The surface our nanobody covers is a largely helical face of an acyl carrier protein from Micromonospora, where nonpolar side chains lie among small polar and acidic ones. Every structure and outcome you will hear about is computed, by predicting the complex and assessing its interface, and none is measured.

Here is the target: MSATTWPAPFEAILRRYLAAVSTDEDVPAEPLVDLGLDSLRATALLTELEKEFGVDFGDEVLDPALFSSAGHMWTVVQGLMGDSSSRAPQ

And here is the starting nanobody: QLQLVESGGGLVQAGGSLRLSCTASGSIIIAGWFRQGPGKEREFVAVIYGSGGRKYYVDSVKGRFTISRDNAKNTLYLQMNSLKSEDTAVYYCAALGFDGGPKTYWGKGTRVTVSS

Predicted complex (target, then binder):
């Protein structure tokens, strides 16, 4: 597996909302609020991800762990893609 | 610390309606309802989030329950119609706050009893 576990579209969307991450560094494995995310930006981020990946976060939006890292957020998105398709991601 | 206070619970006949309210001490941009029936684990009911009021419901309440929000009053609502005995539960308001990091805040609950 690559050093990142998420596809380029996910990273492009995520970086729009993480003002504290330099363009020439990898996204740190830190809580997204420590990377510049606030509640309003969080809802915009979630909406963009829903559109891009065809998922519905549902009750996941109420779980603080969703925002604990970029990797965890991707894991949730990936799991939701499996729930909404005939083939579950592995 | 975000404080949440539910109200509107009570005893109602099957087929009836109730409206639950949850008044928050601050912004409730990401907020929802959970419930815990007798001898059951707490389960998700409905959530509302985003400026456009994106709504999501557990399948068992779709078409019967409506979540809504009045941002000016920091108040979340759950309109419950066509109530069934299996809707009997303590209903909890929940909201995600970001002050000092993301954290889920919970109310103390309001009891709904649906009698046949």
């Amino acid at each position: 597996m690559s050093a990142t576990t998420w596809p380029a579209p996910f990273e492009a969307i995520l970086r729009r909302y993480l003002a504290a991450v330099s363009t020439d560094e990898d996204v740190p494995a830190e809580p997204l609020v420590d990377l510049g995310l606030d509640s309003l930006r969080a809802t915009a981020l979630l909406t963009e991800l829903e559109k891009e990946f065809g998922v519905d976060f549902g009750d996941e939006v109420l779980d603080p762990a969703l925002f604990s890292s970029a990797g965890h957020m991707w894991t949730v998105v990936q799991g939701l893609m499996g729930d909404s398709s005939s083939r579950a991601p592995q | 610390q975000l404080q949440l206070v539910e109200s509107g619970g009570g005893l109602v006949q099957a087929g009836g309606s109730l409206r639950l309210s949850c008044t928050a001490s601050g912004s409730i941009i990401i907020a929802g309802w959970f419930r815990q029936g007798p001898g059951k684990e707490r389960e998700f009911v409905a959530v509302i989030y985003g400026s456009g009021g994106r709504k999501y419901y557990v399948d068992s309440v779709k078409g019967r329950f409506t979540i809504s929000r009045d941002n000016a009053k920091n108040t979340l609502y759950l309109q419950m119609n066509s109530l069934k005995s299996e809707d009997t539960a303590v209903y909890y308001c929940a909201a995600l706050g970001f002050d000092g990091g993301p954290k889920t805040y919970w109310g103390k609950g309001t009891r709904v009893t649906v009698s046949s």

Numbering runs sequentially along each chain, without an antibody scheme. All edits are in the binder, and each mutant is built on the running best and compared with it.

We begin with p.Phe98Gln, a poorer predicted binder. The original ring, in the binder's third binding loop, lies against target Val33, Asp38, Ser39, Ala42 and Phe67. With glutamine, no reliable complex emerges, perhaps because a polar amide cannot replace that broad nonpolar face.

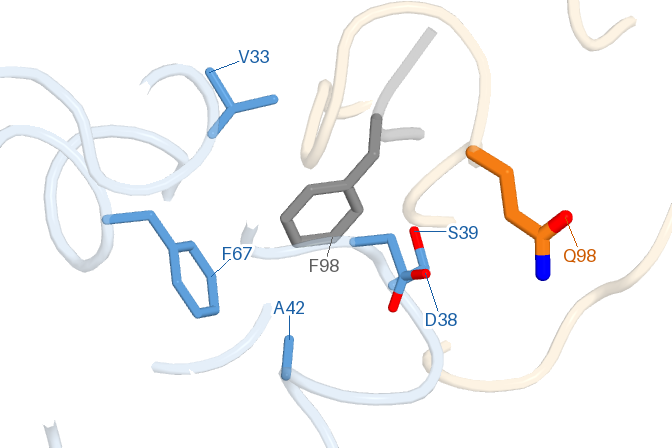
Here p.Phe98Gln appears with the old side chain gray, the new one orange, and target Val33, Asp38, Ser39, Ala42 and Phe67 blue. Each close-up shows one of several predicted models, with close polar atoms joined by dashes; only those that persist from model to model count as bonds in the text.

Next, p.Gly50Ser + p.Leu96Trp is far less likely to bind, by the model. Binder Gly50 only grazes target Thr43, while Leu96 rests against target Pro64 and Phe67. The mutant cannot be placed with confidence. Tryptophan may be too bulky, but either edit could be responsible.

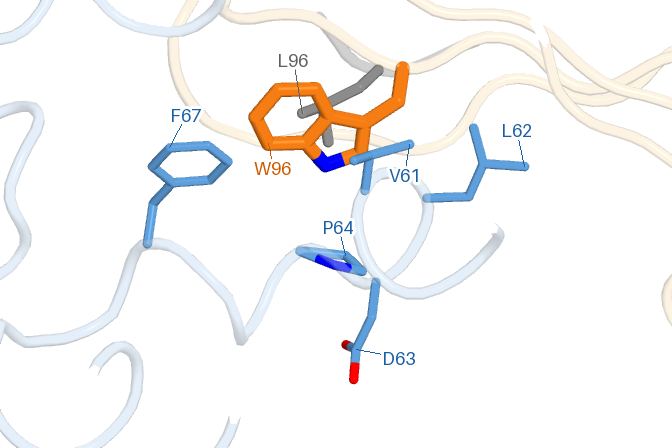
This is p.Leu96Trp beside target Leu62, Pro64 and Phe67.

With p.Pro102Tyr + p.Lys103Leu, we get a poorer predicted binder. Tyrosine keeps proline's contacts with target Pro64 and Phe67, reaches Ser39 and Ala42, and hydrogen-bonds to the backbone of Leu37 and Asp38. But it leaves target Val33, and binder Val47 loses target Val61. Position 103 stays marginal. Possibly the new bonds do not repay the lost nonpolar packing.

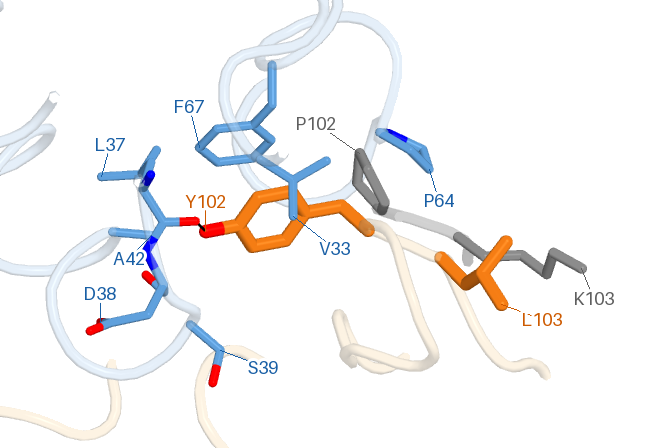
We see p.Pro102Tyr + p.Lys103Leu with target Val33, Leu37, Asp38, Pro64 and Phe67.

The model makes p.Leu96Arg far less likely to bind. Leucine's fit against target Pro64 and Phe67 gives way to an uncertain complex, probably because a charge is costly to bury on that nonpolar patch.

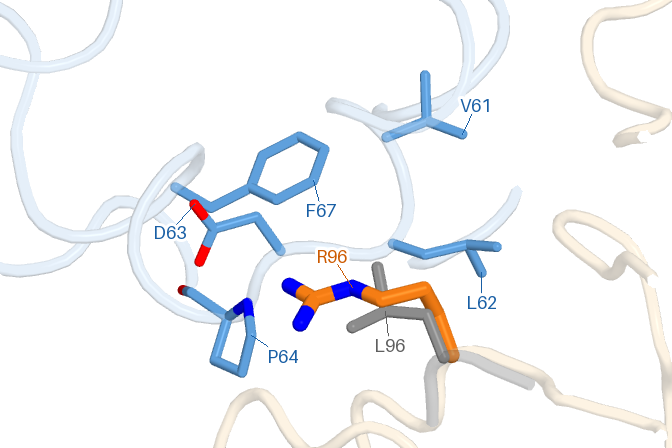
Target Leu62, Pro64 and Phe67 accompany p.Leu96Arg.

Now p.Gly32Lys + p.Thr104Ile, a much poorer predicted binder. Binder Gly32 just brushes target Leu62, while Thr104 hydrogen-bonds to that leucine's backbone and touches target Pro64. No dependable arrangement remains. Lysine may crowd the interface, and isoleucine lacks threonine's hydroxyl, but we cannot separate the two.

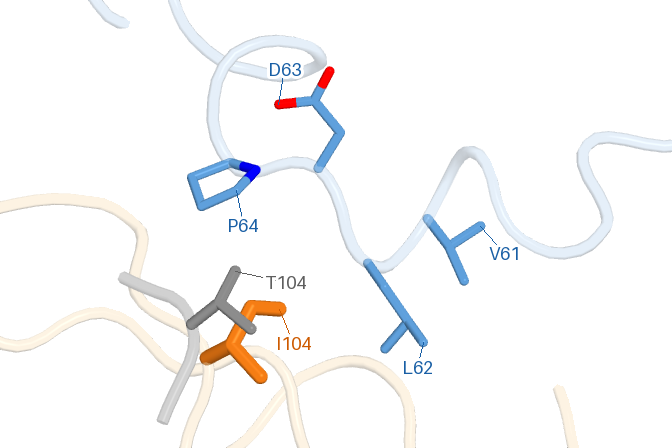
Here is p.Thr104Ile near target Leu62 and Pro64.

The mutant p.Ile29His is a better predicted binder. In the first binding loop, isoleucine only skims target Ser39, Leu40 and Thr43, whereas histidine settles against Ser39 and Leu40. A flat, polar ring plausibly suits this mixed stretch of helix. This becomes the running best.

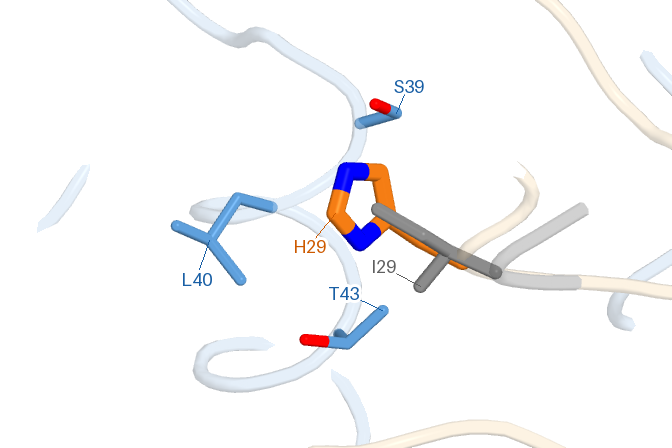
This view shows p.Ile29His with target Ser39, Leu40 and Thr43.

From there, p.His29Gly is less likely to bind, by the model. Glycine loses target Leu40 and hardly reaches Ser39. Although binder Tyr49 picks up target Thr43, that apparently does not replace the ring, and histidine stays.

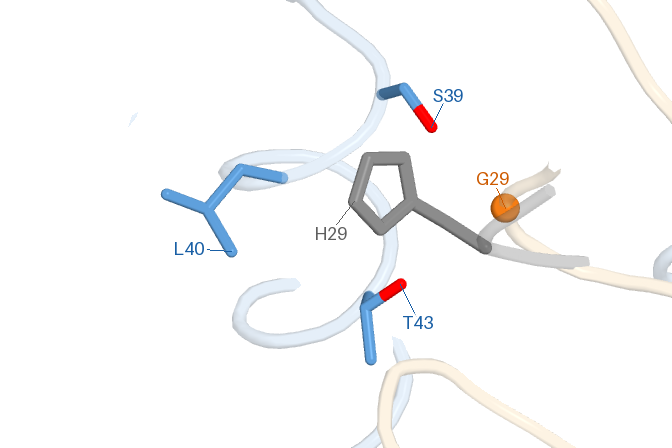
Target Ser39, Leu40 and Thr43 frame p.His29Gly.

Then p.Phe98Ala gives a far poorer predicted binder. A methyl group replaces the ring spanning target Val33, Ala42 and Phe67, and the docking becomes unreliable. Being nonpolar seems insufficient here without size.

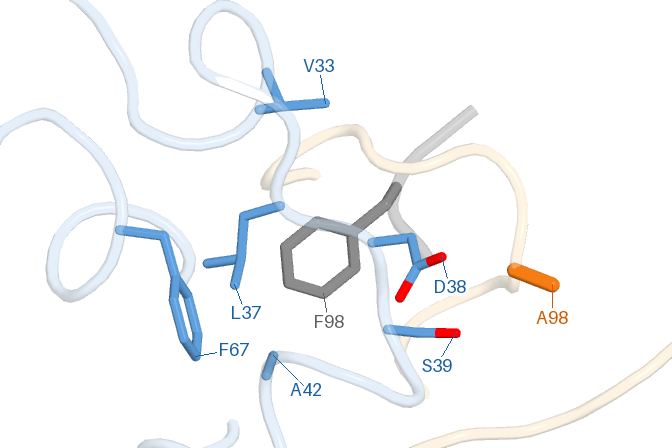
Laid onto the earlier design's pose, p.Phe98Ala appears with target Val33, Ala42 and Phe67.

By the model, p.Ile30Asn + p.Ala94Leu is less likely to bind. Binder Ile30 touches target Thr43, Val61 and Leu62; asparagine keeps only Val61, adding a hydrogen bond to its backbone. Leu94 makes fuller contact with target Leu62 than alanine does, and binder His29 gains hydrogen bonds to target Ser39 and Thr43. These gains do not explain the decline, though burying an amide in place of isoleucine might.

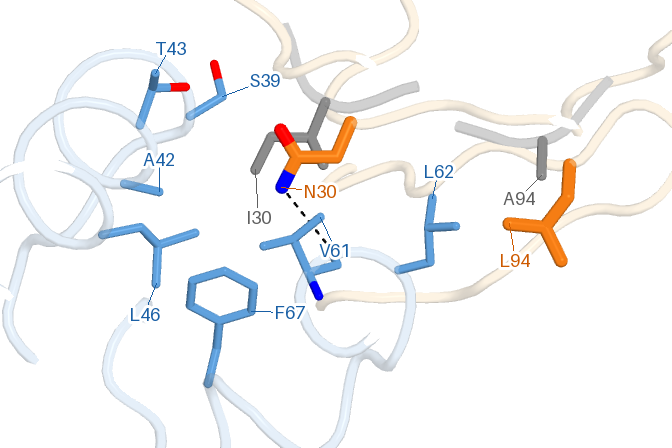
We see p.Ile30Asn + p.Ala94Leu among target Thr43, Val61 and Leu62.

The pair p.His29Ile + p.Arg54Thr is about as likely to bind as the running best, by the model. Isoleucine this time lies against target Leu40 and Thr43, while threonine gives up arginine's salt bridge to target Glu50. That bridge may be dispensable, or the edits may offset each other. Neither is carried forward.

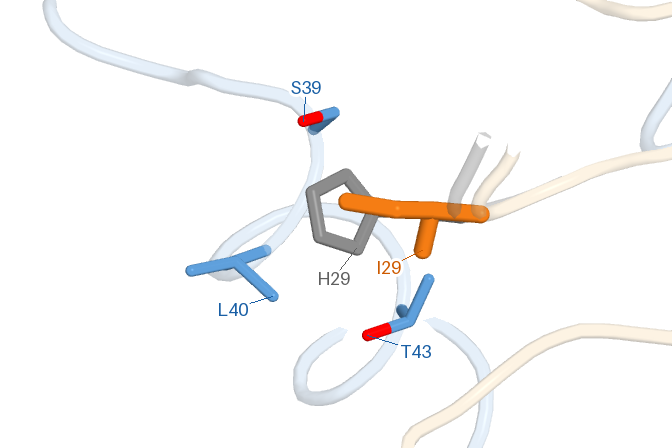
Here is p.His29Ile beside target Ser39, Leu40 and Thr43.

With p.Gly32Phe + p.Phe98Asn, the design is a much poorer predicted binder. A ring arrives where glycine scarcely meets target Leu62, and another leaves the patch around target Ala42 and Phe67. The model finds no convincing complex. This fits the earlier losses at position 98, although crowding at 32 could contribute.

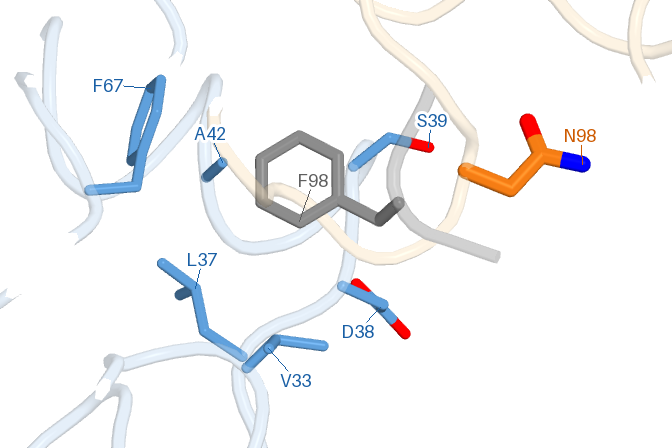
On the earlier design's pose, p.Phe98Asn is overlaid near target Val33, Ala42 and Phe67.

Next, p.Tyr49Arg + p.Pro102Val is more likely to bind, by the model. Arginine keeps tyrosine's contacts with target Leu46 and Val61, and turns a hydrogen bond with Glu50 into a salt bridge. Valine covers target Val33, Pro64 and Phe67, as proline does. Binder Phe44 and Leu96 gain target Leu62, while binder Ile30 loses it and Phe98 loses target Val33. Charge pairing is a plausible explanation, but neither edit is isolated. Both join the running best.

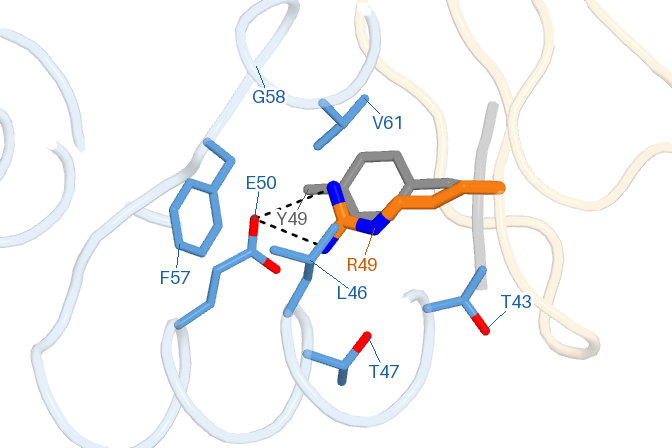
This is p.Tyr49Arg with target Leu46, Glu50 and Val61.

The mutant p.Ser51Pro + p.Asp99Ser comes out a better predicted binder. Neither original residue has a consistent target contact. Proline now leans on target Leu40, while Ser99 remains unengaged. The added packing may help, as may removing a negative charge near an acidic target. We keep both edits.

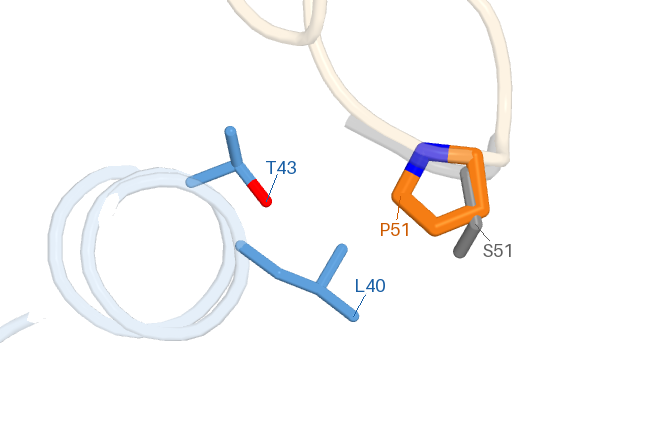
Target Leu40 and Thr43 appear beside p.Ser51Pro.

For p.Val47Tyr + p.Tyr56Leu, the result is a poorer predicted binder. Tyr47 adds target Gly58 and Asp59 to valine's contacts with Val61 and Leu62. Leu56, however, retains only target Gly58, losing Asp56, Gln90 and a hydrogen bond to Arg87. Binder Arg49 also slips off target Leu46 and Val61. The losses seem to outweigh the gains.

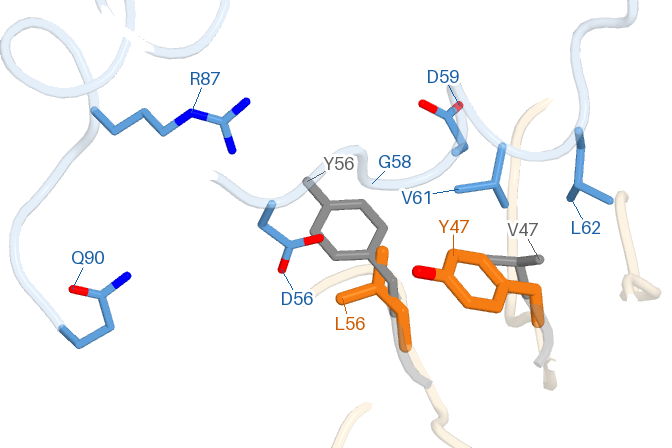
We see p.Val47Tyr + p.Tyr56Leu with target Asp56, Gly58, Val61 and Arg87.

The model finds p.Tyr56Ile + p.Leu96Gln far less likely to bind. These edits remove the tyrosine bonded to target Arg87 and put an amide where leucine meets target Leu62, Pro64 and Phe67. The binder's placement becomes uncertain, and both changes may contribute.

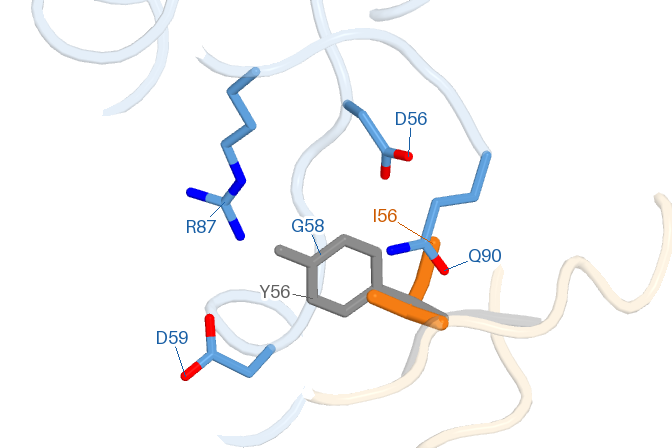
Superimposed on the earlier design's pose, p.Tyr56Ile sits near target Asp56, Arg87 and Gln90.

Now p.Ile30Asp + p.Gly32Pro, which makes a far poorer predicted binder. Aspartate brings charge where isoleucine touches target Thr43 and Val61, and proline may distort the binder's strand near target Leu62. With no trustworthy complex, both explanations remain guesses.

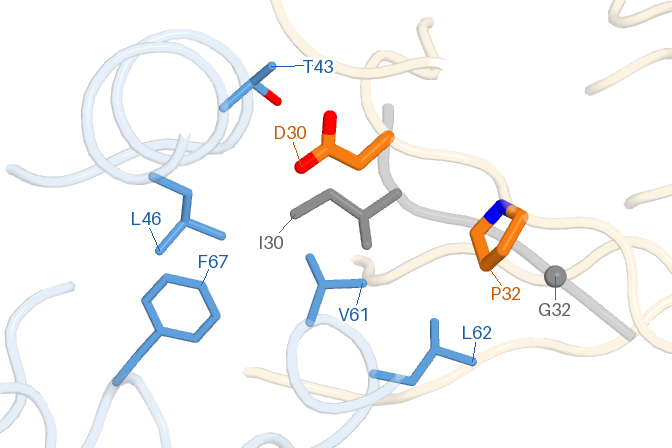
Here is p.Ile30Asp + p.Gly32Pro near target Thr43, Val61 and Leu62.

With p.Gly50Leu + p.Phe98Arg, binding is much less likely, by the model. Leu50 makes a backbone hydrogen bond to target Thr43, which glycine only grazes. Arg98 keeps target Ser39 but loses Asp38, Ala42 and Phe67, and packing shifts elsewhere, with binder Arg49 leaving target Leu46. The missing ring is again a likely cause, though not isolated here.

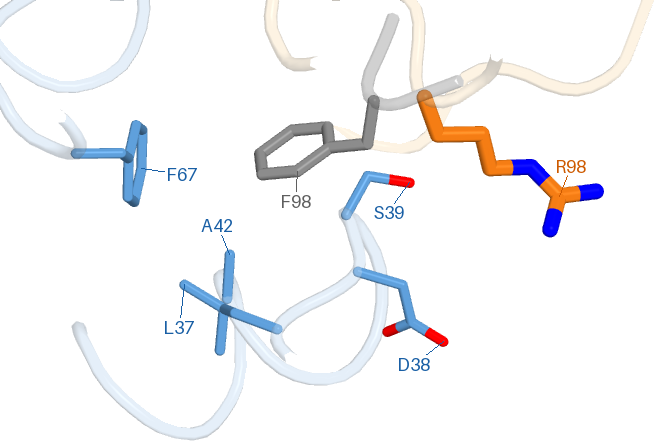
This view shows p.Phe98Arg with target Asp38, Ser39, Ala42 and Phe67.

So the best design overall carries p.Ile29His + p.Tyr49Arg + p.Ser51Pro + p.Asp99Ser + p.Pro102Val. It is a far better predicted binder than the start, with a confidently modelled interface.

Here is its sequence: QLQLVESGGGLVQAGGSLRLSCTASGSIHIAGWFRQGPGKEREFVAVIRGPGGRKYYVDSVKGRFTISRDNAKNTLYLQMNSLKSEDTAVYYCAALGFSGGVKTYWGKGTRVTVSS

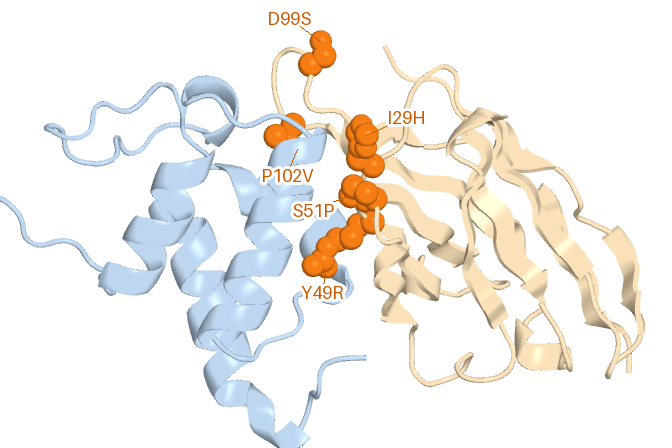
The whole final complex shows the target pale blue, the binder pale orange, and side chains that differ from the start as orange spheres.

What, then, does this target want? The predictions favor a nonpolar core, with the binder's aromatic Phe98, medium-sized Leu96 and compact Val102 gathered around target Phe67. Binder Ile30, Phe34, Phe44 and Val47 cover target Val61 and Leu62. Around that core, they favor His29 and Pro51 against target Leu40, Arg49 paired with target Glu50, and hydrogen bonds from Tyr56 to target Arg87 and from Thr104 to the backbone of target Leu62. Single edits support the choices at binder positions 29, 96 and 98; the rest depend on paired edits or contacts alone.

The predictions argue against removing the ring at 98, putting polar or charged groups at 30 or 96, and replacing the glycines at 32 and 50, though those glycines only ever change alongside another edit. And be wary of trading nonpolar packing for hydrogen bonds: on this surface, mutants that make that trade are poorer predicted binders.